# Reshaping a minibinder for the edge of Hfq

The surface covered here is a patch of the RNA chaperone Hfq from Chromobacterium, a bacterial protein that helps small RNAs pair with messenger RNAs. Its center is a target strand running from V60 to Y64, rich in aromatic side chains. Around it lie the loop S57 to G59, with the positively charged K58; the stretch L33 to D35, which ends in an acidic residue; and the start of a helix at S66 and A67.

The binder is a 78-residue minibinder. Its strand 1 lay alongside the target strand, with the backbones of L25 and Y27 hydrogen-bonded to those of Y64 and I62. From helix 1, D16 hydrogen-bonded to Y64 through both backbone and side chain, while A19 sat against the same tyrosine. On strand 2, R46 formed a salt bridge with D35 and a hydrogen bond to T37.

Structures and binding changes alike came from a prediction model's judgment of the interface; nothing was measured in a lab. Each mutant was compared with the incumbent, the best design so far, and replaced it only if predicted to be better.

Target sequence: MQNHTQAGQHRFKGHDAVLARAQDAKKEIALRLMDGTYVSGVIVARDRYTISLRAPSKGVWIYYKSAICGFSVAE

Starting binder, the first incumbent: MTEMEMVILHTVAVADRLARQGLVLGYKITVEVDKKGDELFELKIRGVRGVRLDYRATNPTLAQVDSALQDFERRVRQ

The two are predicted to dock like this:
């Protein structure tokens, strides 16, 4: 099966500049995951394949970009 | 390389592999060291379809953590 049938992996590659600015500004973001749920926090690290979010009640979670279907940035 | 370092590297390698197969959304690893030098390891993995691993142990061995990861993999592949 081609990668196109796996949820969300390749669609999240064009937004790195927006994520970099949100990280620099320490803004809260929300990620929509491929299971339809949302997770939120402040970006504390990013690499080619992952985004790490800190949230007060959850600590630091590492999310795979392949599992992210969308995001929003708080003002 | 210490046992905890091997545990962490193995855990990340397994999570990365399962994520490449579309099975894992994310994970959290925490290690806390108490006054006696004991290491509390906490591992959480979110898989697809609500399948989760929640593992917590003091001074775990690689074999113990690998057993938990194998059980998680079986569950997430169902």

## T30I

T30 sat on the binder's strand 1 and had no steady contact with the target. The mutation exchanged a small polar side chain for a larger, greasy one.

Under T30I, the interface with the target was predicted to become stronger, and the mutant became the incumbent. I30 now rested against K58 and G59. Nearby, K28 reached G59 and V60, and E32 formed a salt bridge with K58. The likely reason is that a bulkier nonpolar side chain filled space the threonine had left unused.

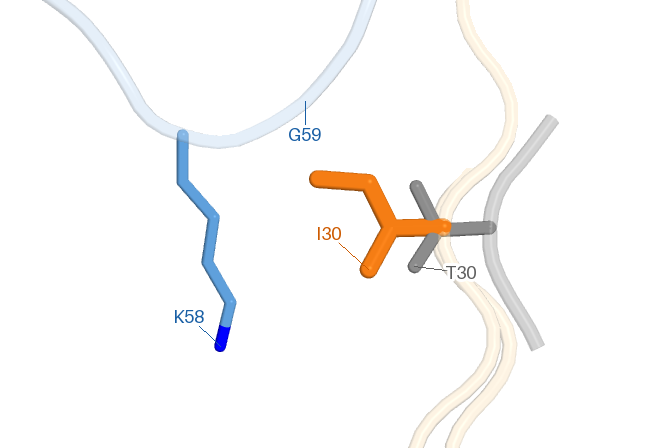
Close-up of T30I, with the old side chain in gray, the new one in orange and the target's K58 and G59 in blue. Dashes in these pictures mark polar contacts in a single prediction; the text counts only contacts that most of the models share.

## G26A and K44E

G26, on strand 1, made only slight contact with the target's W61 to Y64. K44, on strand 2, lay against W61. One mutation added a methyl group; the other reversed a charge.

With G26A and K44E together, the binder was expected to bind more tightly, and this mutant became the incumbent. A26 made firmer contact with W61 and Y63, E44 still lay against W61, and L25 lost its touch on L33. The added methyl may have helped by offering the aromatic residues more nonpolar surface, but the pair was not separated.

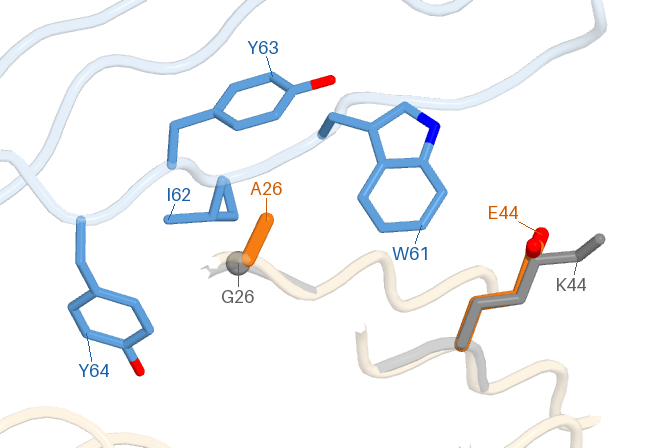
Close-up of G26A and K44E beside the target's W61, I62, Y63 and Y64.

## V12F and L25F

V12, on helix 1, grazed Y64. L25, on strand 1, nestled against M34, D35 and A67, while its backbone bonded to that of Y64. Both mutations brought in a large aromatic ring.

This pair of mutations was predicted to disfavor binding to the target, so the incumbent stayed. F12 had no steady contact, whereas F25 kept all those of L25, and E32 gained contact with K58. The contacts do not explain the loss; a bulky ring fitting poorly is one possibility.

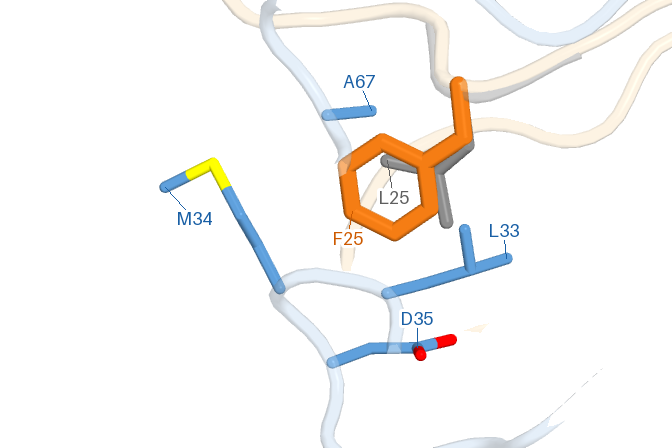
Close-up of L25F near the target's L33, M34, D35 and A67.

## A26G and K28Q

In the incumbent, A26 touched W61 and Y63. K28, also on strand 1, used its side chain to hydrogen-bond to S57 and to the backbone of K58, and lay along G59, V60 and W61. The mutations restored glycine at 26 and replaced the lysine with a shorter, uncharged side chain.

Under A26G and K28Q, the interface with the target was predicted to become much weaker, and the incumbent held. Q28 kept the bond to K58's backbone and the contact with W61 but lost the rest. G26 returned to grazing contact, and I30 lost both K58 and G59. The smaller side chains probably covered less of the target, though the two effects cannot be divided.

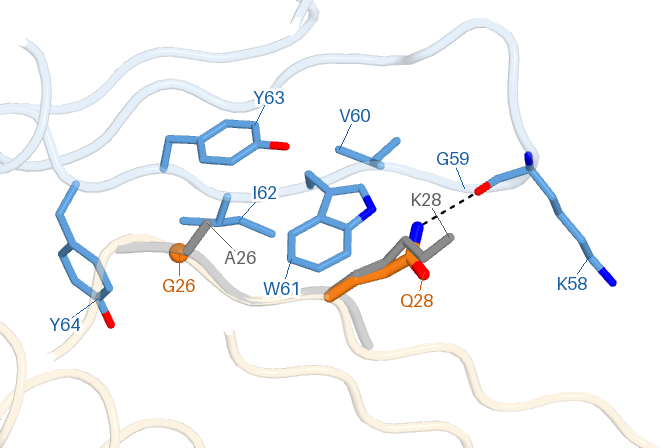
Close-up of A26G and K28Q near the target's K58, G59, V60, W61, I62, Y63 and Y64.

## I30L

I30 rested against K58 and G59. Leucine has the same number of carbons, branched differently.

With I30L, the binder was expected to bind about as tightly, so the incumbent was kept. L30 still touched K58 but no longer G59, and K28 also lost G59. The similar size and greasiness of the two side chains probably explain the small effect.

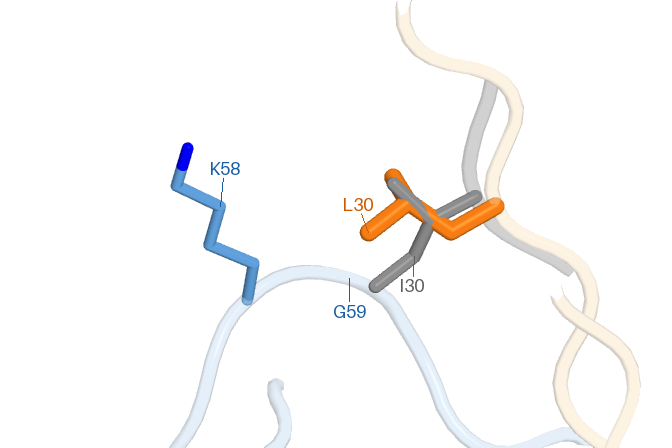
Close-up of I30L beside the target's K58 and G59.

## L25M and E44K

L25 touched M34, D35 and A67, and E44 lay against W61. The first mutation swapped one nonpolar side chain for a more flexible one; the second brought back the starting lysine.

Together, these mutations within the binding region were predicted to have a nearly neutral influence, and the incumbent stayed. Both new residues kept the contacts of the old ones, and E32 gained contact with K58. Methionine probably served because it is also nonpolar, although opposing effects within the pair could be hidden.

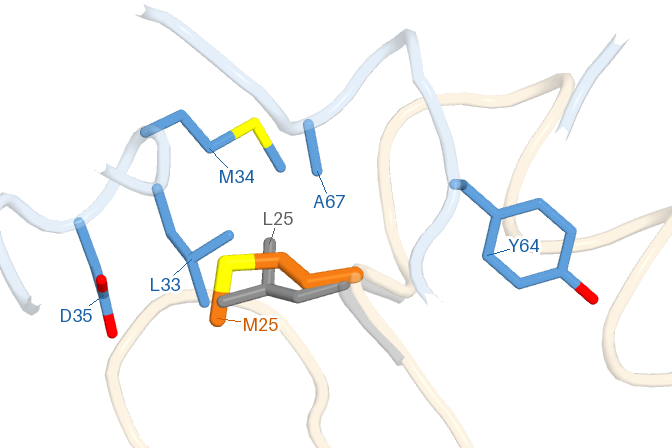
Close-up of L25M near the target's L33, M34, D35, Y64 and A67.

## L25H and Y27T

L25 filled its nonpolar spot by M34 and A67. Y27 paired with I62 through its backbone and rested against I62 and Y64. The mutations put a polar ring at 25 and a small polar side chain at 27.

Under L25H and Y27T, the interface with the target was predicted to become much weaker, leaving the incumbent in place. The model could not place this mutant with confidence, so no new contacts can be read. Losing greasy surface at 25 and an aromatic ring at 27 is a plausible cause, with the shares unknown.

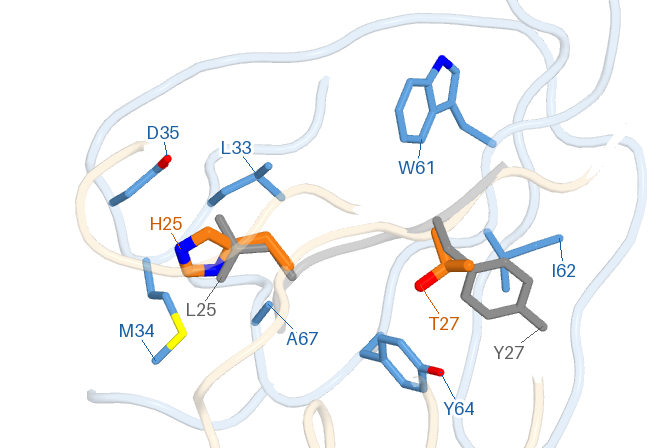
Mutant L25H and Y27T laid onto the incumbent's pose, with the target's L33, M34, D35, W61, I62, Y64 and A67.

## I29L

I29 sat on strand 1 between contacting residues but had no steady target contact itself. The mutation again changed only the branching of the side chain.

With I29L, the binder was expected to bind about as tightly, and the incumbent remained. L29 merely grazed V60. A conservative change away from the target would be expected to matter little.

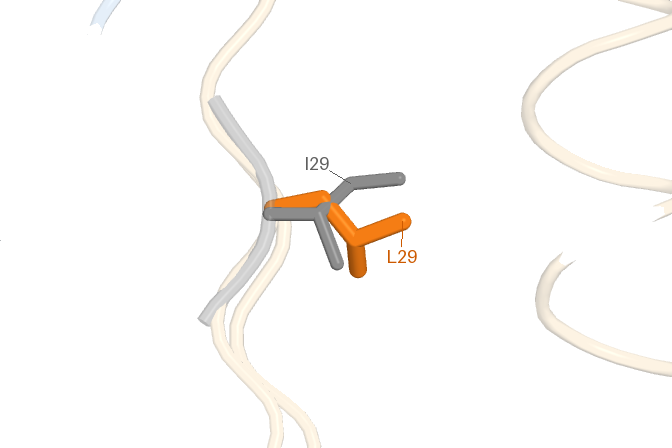
Close-up of I29L, where no target residue is close enough to be drawn.

## Y27H

Y27 touched I62 and Y64 and paired with I62 through its backbone. Histidine is smaller than tyrosine but also aromatic.

Y27H, within the binding region, was predicted to have a nearly neutral influence on binding, so the incumbent was not replaced. H27 kept every contact and added a side-chain hydrogen bond to Y64. The new bond may have offset the smaller ring.

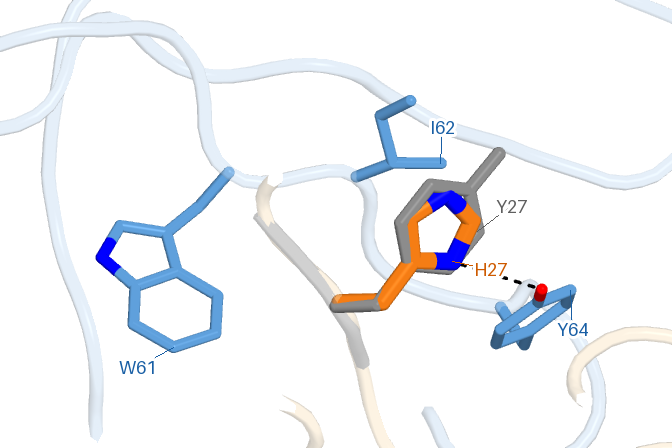
Close-up of Y27H beside the target's W61, I62 and Y64.

## A19D and L25Y

A19, on helix 1, sat against Y64, and L25 occupied its place by M34, D35 and A67. One mutation introduced a negative charge, the other a large ring bearing a hydroxyl.

Under A19D and L25Y, the interface with the target was predicted to become much weaker, and the incumbent held. No confident placement emerged, so the contacts offer no explanation. Both side chains were larger and more polar than those they replaced, which may have disturbed a close fit.

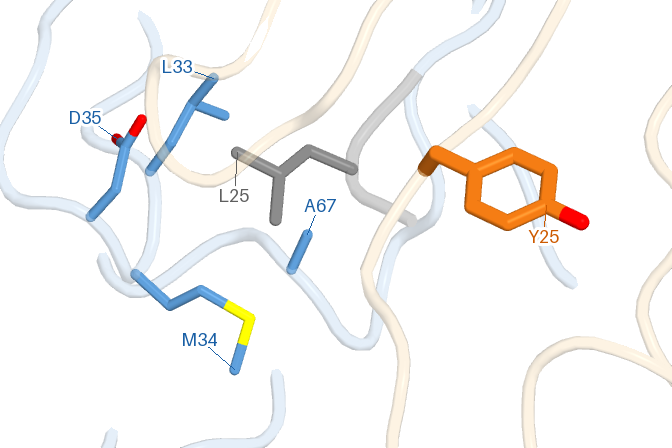
Mutant L25Y laid onto the incumbent's pose, with the target's L33, M34, D35 and A67.

## L25I

L25 touched M34, D35 and A67. This mutation kept the side chain nonpolar but moved its branch closer to the backbone.

With L25I, the binder was expected to bind about as tightly, and the incumbent stayed. I25 kept the old contacts and added L33. Elsewhere, K28 lost its hydrogen bond to S57 and R46 its contact with W61. Those gains and losses may have roughly balanced.

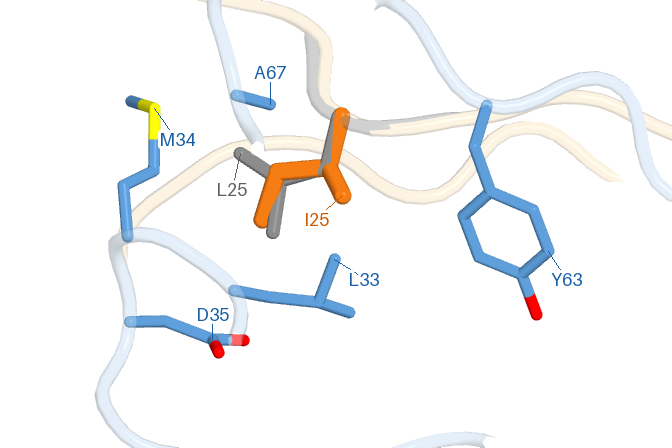
Close-up of L25I near the target's L33, M34, D35, Y63 and A67.

## V24Y and L25N

V24, in the loop before strand 1, rested against Y64, next to L25 and its nonpolar neighbors. The mutations placed a large ring at 24 and a polar amide at 25.

This pair within the binding region was predicted to strongly disfavor binding to the target, so the incumbent was retained. Again the model gave no trustworthy placement. Bulk at 24, polarity at 25, or both could be responsible.

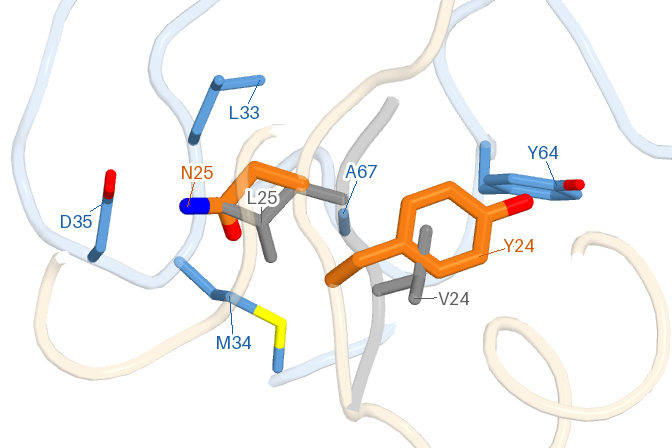
Mutant V24Y and L25N laid onto the incumbent's pose, with the target's L33, M34, D35, Y64 and A67.

## L25N

Here the asparagine was tried alone, in place of the leucine that touched M34, D35 and A67.

Under L25N, the interface with the target was predicted to become weaker, and the incumbent remained. The backbone pairing with Y64 survived, but the side chain touched only A67. A polar amide probably suits this nonpolar spot less well than leucine. The drop was smaller than when V24Y came along, which hints that V24Y did harm of its own.

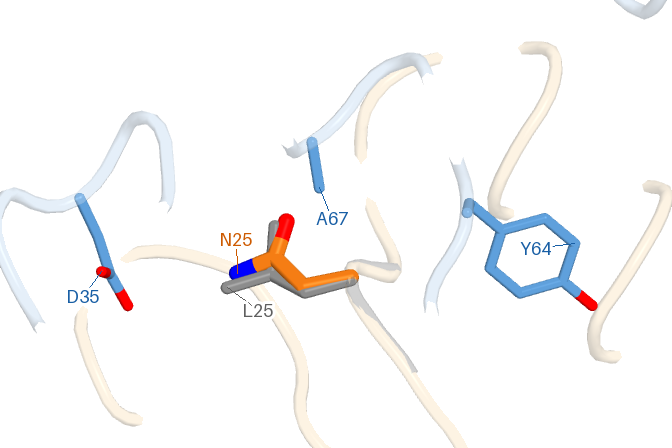
Close-up of L25N, with the old binder laid onto the new pose and the target's D35, Y64 and A67 shown.

## L25R

This mutation put a long, positively charged side chain where L25 had been, close to the acidic D35.

With L25R, the binder was expected to bind far less tightly, and the incumbent held. No confident placement resulted. Any attraction to D35 evidently did not make up for putting a charge in a largely nonpolar spot.

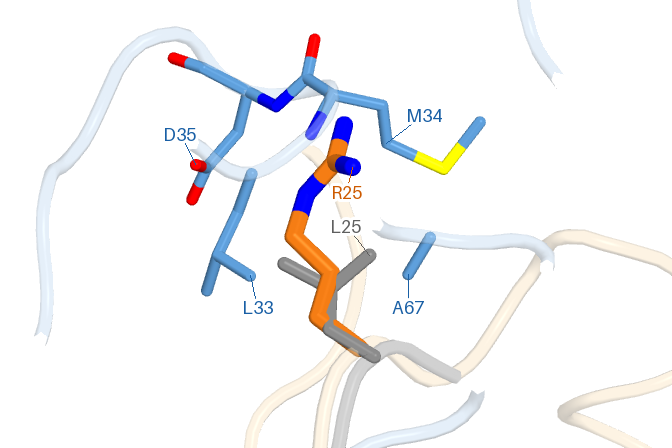
Mutant L25R laid onto the incumbent's pose, with the target's L33, M34, D35 and A67.

## A19V and E32K

A19 sat against Y64, and E32, on strand 1, held K58 in a salt bridge. The mutations enlarged the first side chain and reversed the charge of the second.

Together they were predicted to strongly disfavor binding to the target, so the incumbent stayed. The placement was too uncertain to read contacts. Setting a lysine opposite K58 would replace attraction with repulsion, but the added bulk at 19 may also have contributed.

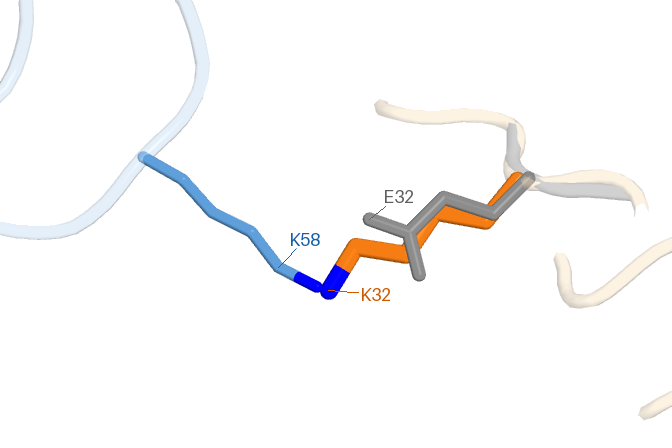
Mutant E32K laid onto the incumbent's pose, with the target's K58.

## A19I and K28R

A19 touched Y64, while K28 bonded to S57 and to the backbone of K58. The mutations placed a much larger nonpolar side chain at 19 and exchanged one positive side chain for another at 28.

Under A19I and K28R, the interface with the target was predicted to become much weaker, and the incumbent was kept. There was no reliable placement to examine. Since the charge at 28 was preserved, size is the likelier problem, at either position.

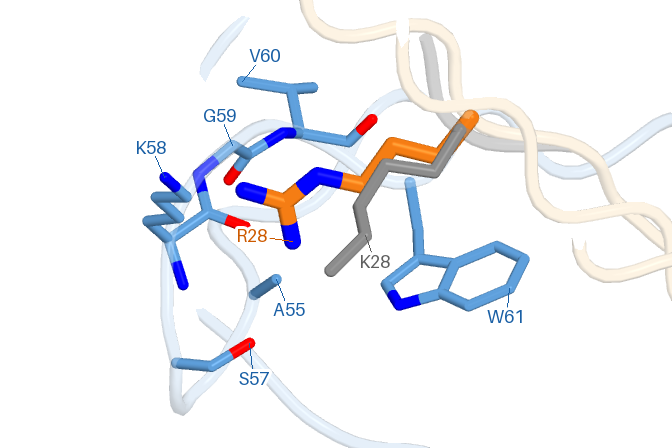
Mutant K28R laid onto the incumbent's pose, with the target's A55, S57, K58, G59, V60 and W61.

## A19D

Aspartate was now tested alone at 19, where alanine had touched Y64.

With A19D, the binder was expected to bind far less tightly, and the incumbent remained. D19 still touched Y64 and even gained a hydrogen bond to S66, but the whole binder shifted. K28 lost S57 and G59, and I30 lost K58. The larger, charged side chain probably disturbed the fit, costing more than its new bond returned.

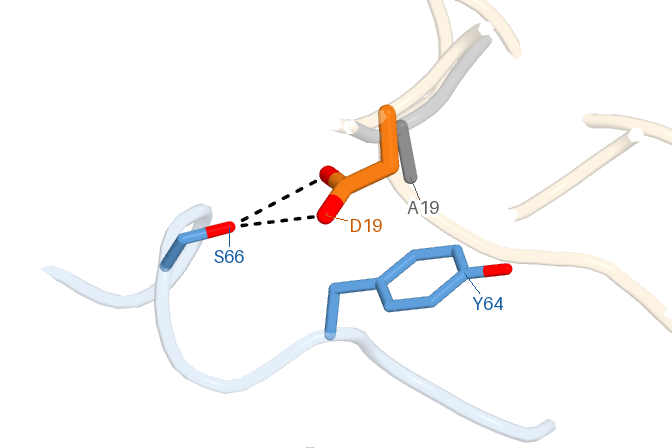
Close-up of A19D beside the target's Y64 and S66.

## L25F and K28I

L25 touched M34, D35 and A67, and K28 combined two side-chain hydrogen bonds with contacts along G59, V60 and W61. The mutations put a ring at 25 and a purely nonpolar side chain at 28.

This pair within the binding region was predicted to disfavor binding to the target, and the incumbent kept its place. F25 retained the leucine's contacts. I28 still touched G59, V60 and W61 but could not form the hydrogen bonds to S57 and K58, a likely part of the loss.

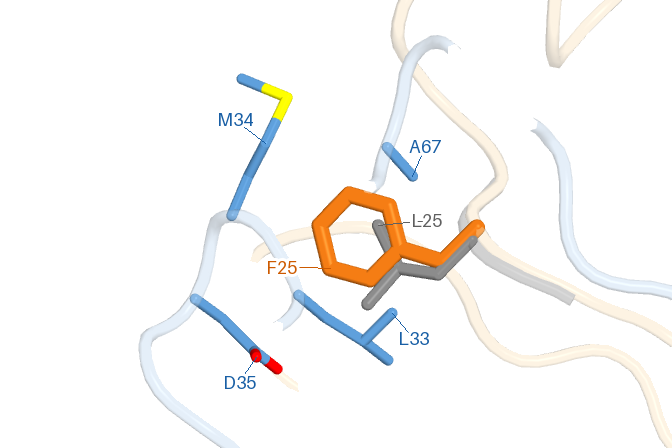
Close-up of L25F near the target's L33, M34, D35 and A67.

## The final design

The overall best was the mutant carrying T30I, G26A and K44E, predicted to bind far better than the starting design.

Final binder: MTEMEMVILHTVAVADRLARQGLVLAYKIIVEVDKKGDELFELEIRGVRGVRLDYRATNPTLAQVDSALQDFERRVRQ

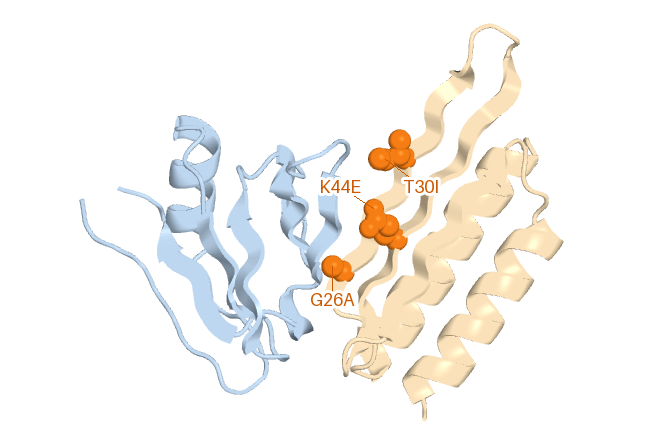
The whole final complex, with the target in pale blue, the binder in pale orange and the changed side chains as orange spheres.

## What this target wants from a binder

The predictions favor a strand laid along V60 to Y64, with side chains matched to each neighborhood. Position 25 needs a nonpolar, unringed side chain: leucine and isoleucine were nearly equal, and methionine looked acceptable alongside E44K. Asparagine and arginine lost ground on their own, and phenylalanine did so in both of its pairings.

Position 30 favors a greasy side chain over K58 and G59, either isoleucine or leucine. Position 27 accepts tyrosine or histidine. At 26, alanine looked better than glycine, though always with a second mutation present. At 44, glutamate and lysine both lay against W61, and neither was shown to be superior.

Lysine is the safest choice at 28, where it joins hydrogen bonds to nonpolar contact; glutamine, arginine and isoleucine all appeared in weaker mutants, but never alone. Position 19 favors small alanine against Y64. Aspartate there was costly by itself, while valine and isoleucine failed only in company.

Charge should complement the target: acidic residues at 32 and 42 face K58, and R46 meets D35. These residues and D16, which holds Y64, are worth keeping, although only E32 was ever changed, and then with a partner. What the predictions advise against is polarity or charge at 25, and a charge at 19; added bulk at 19 or 24 also looks risky.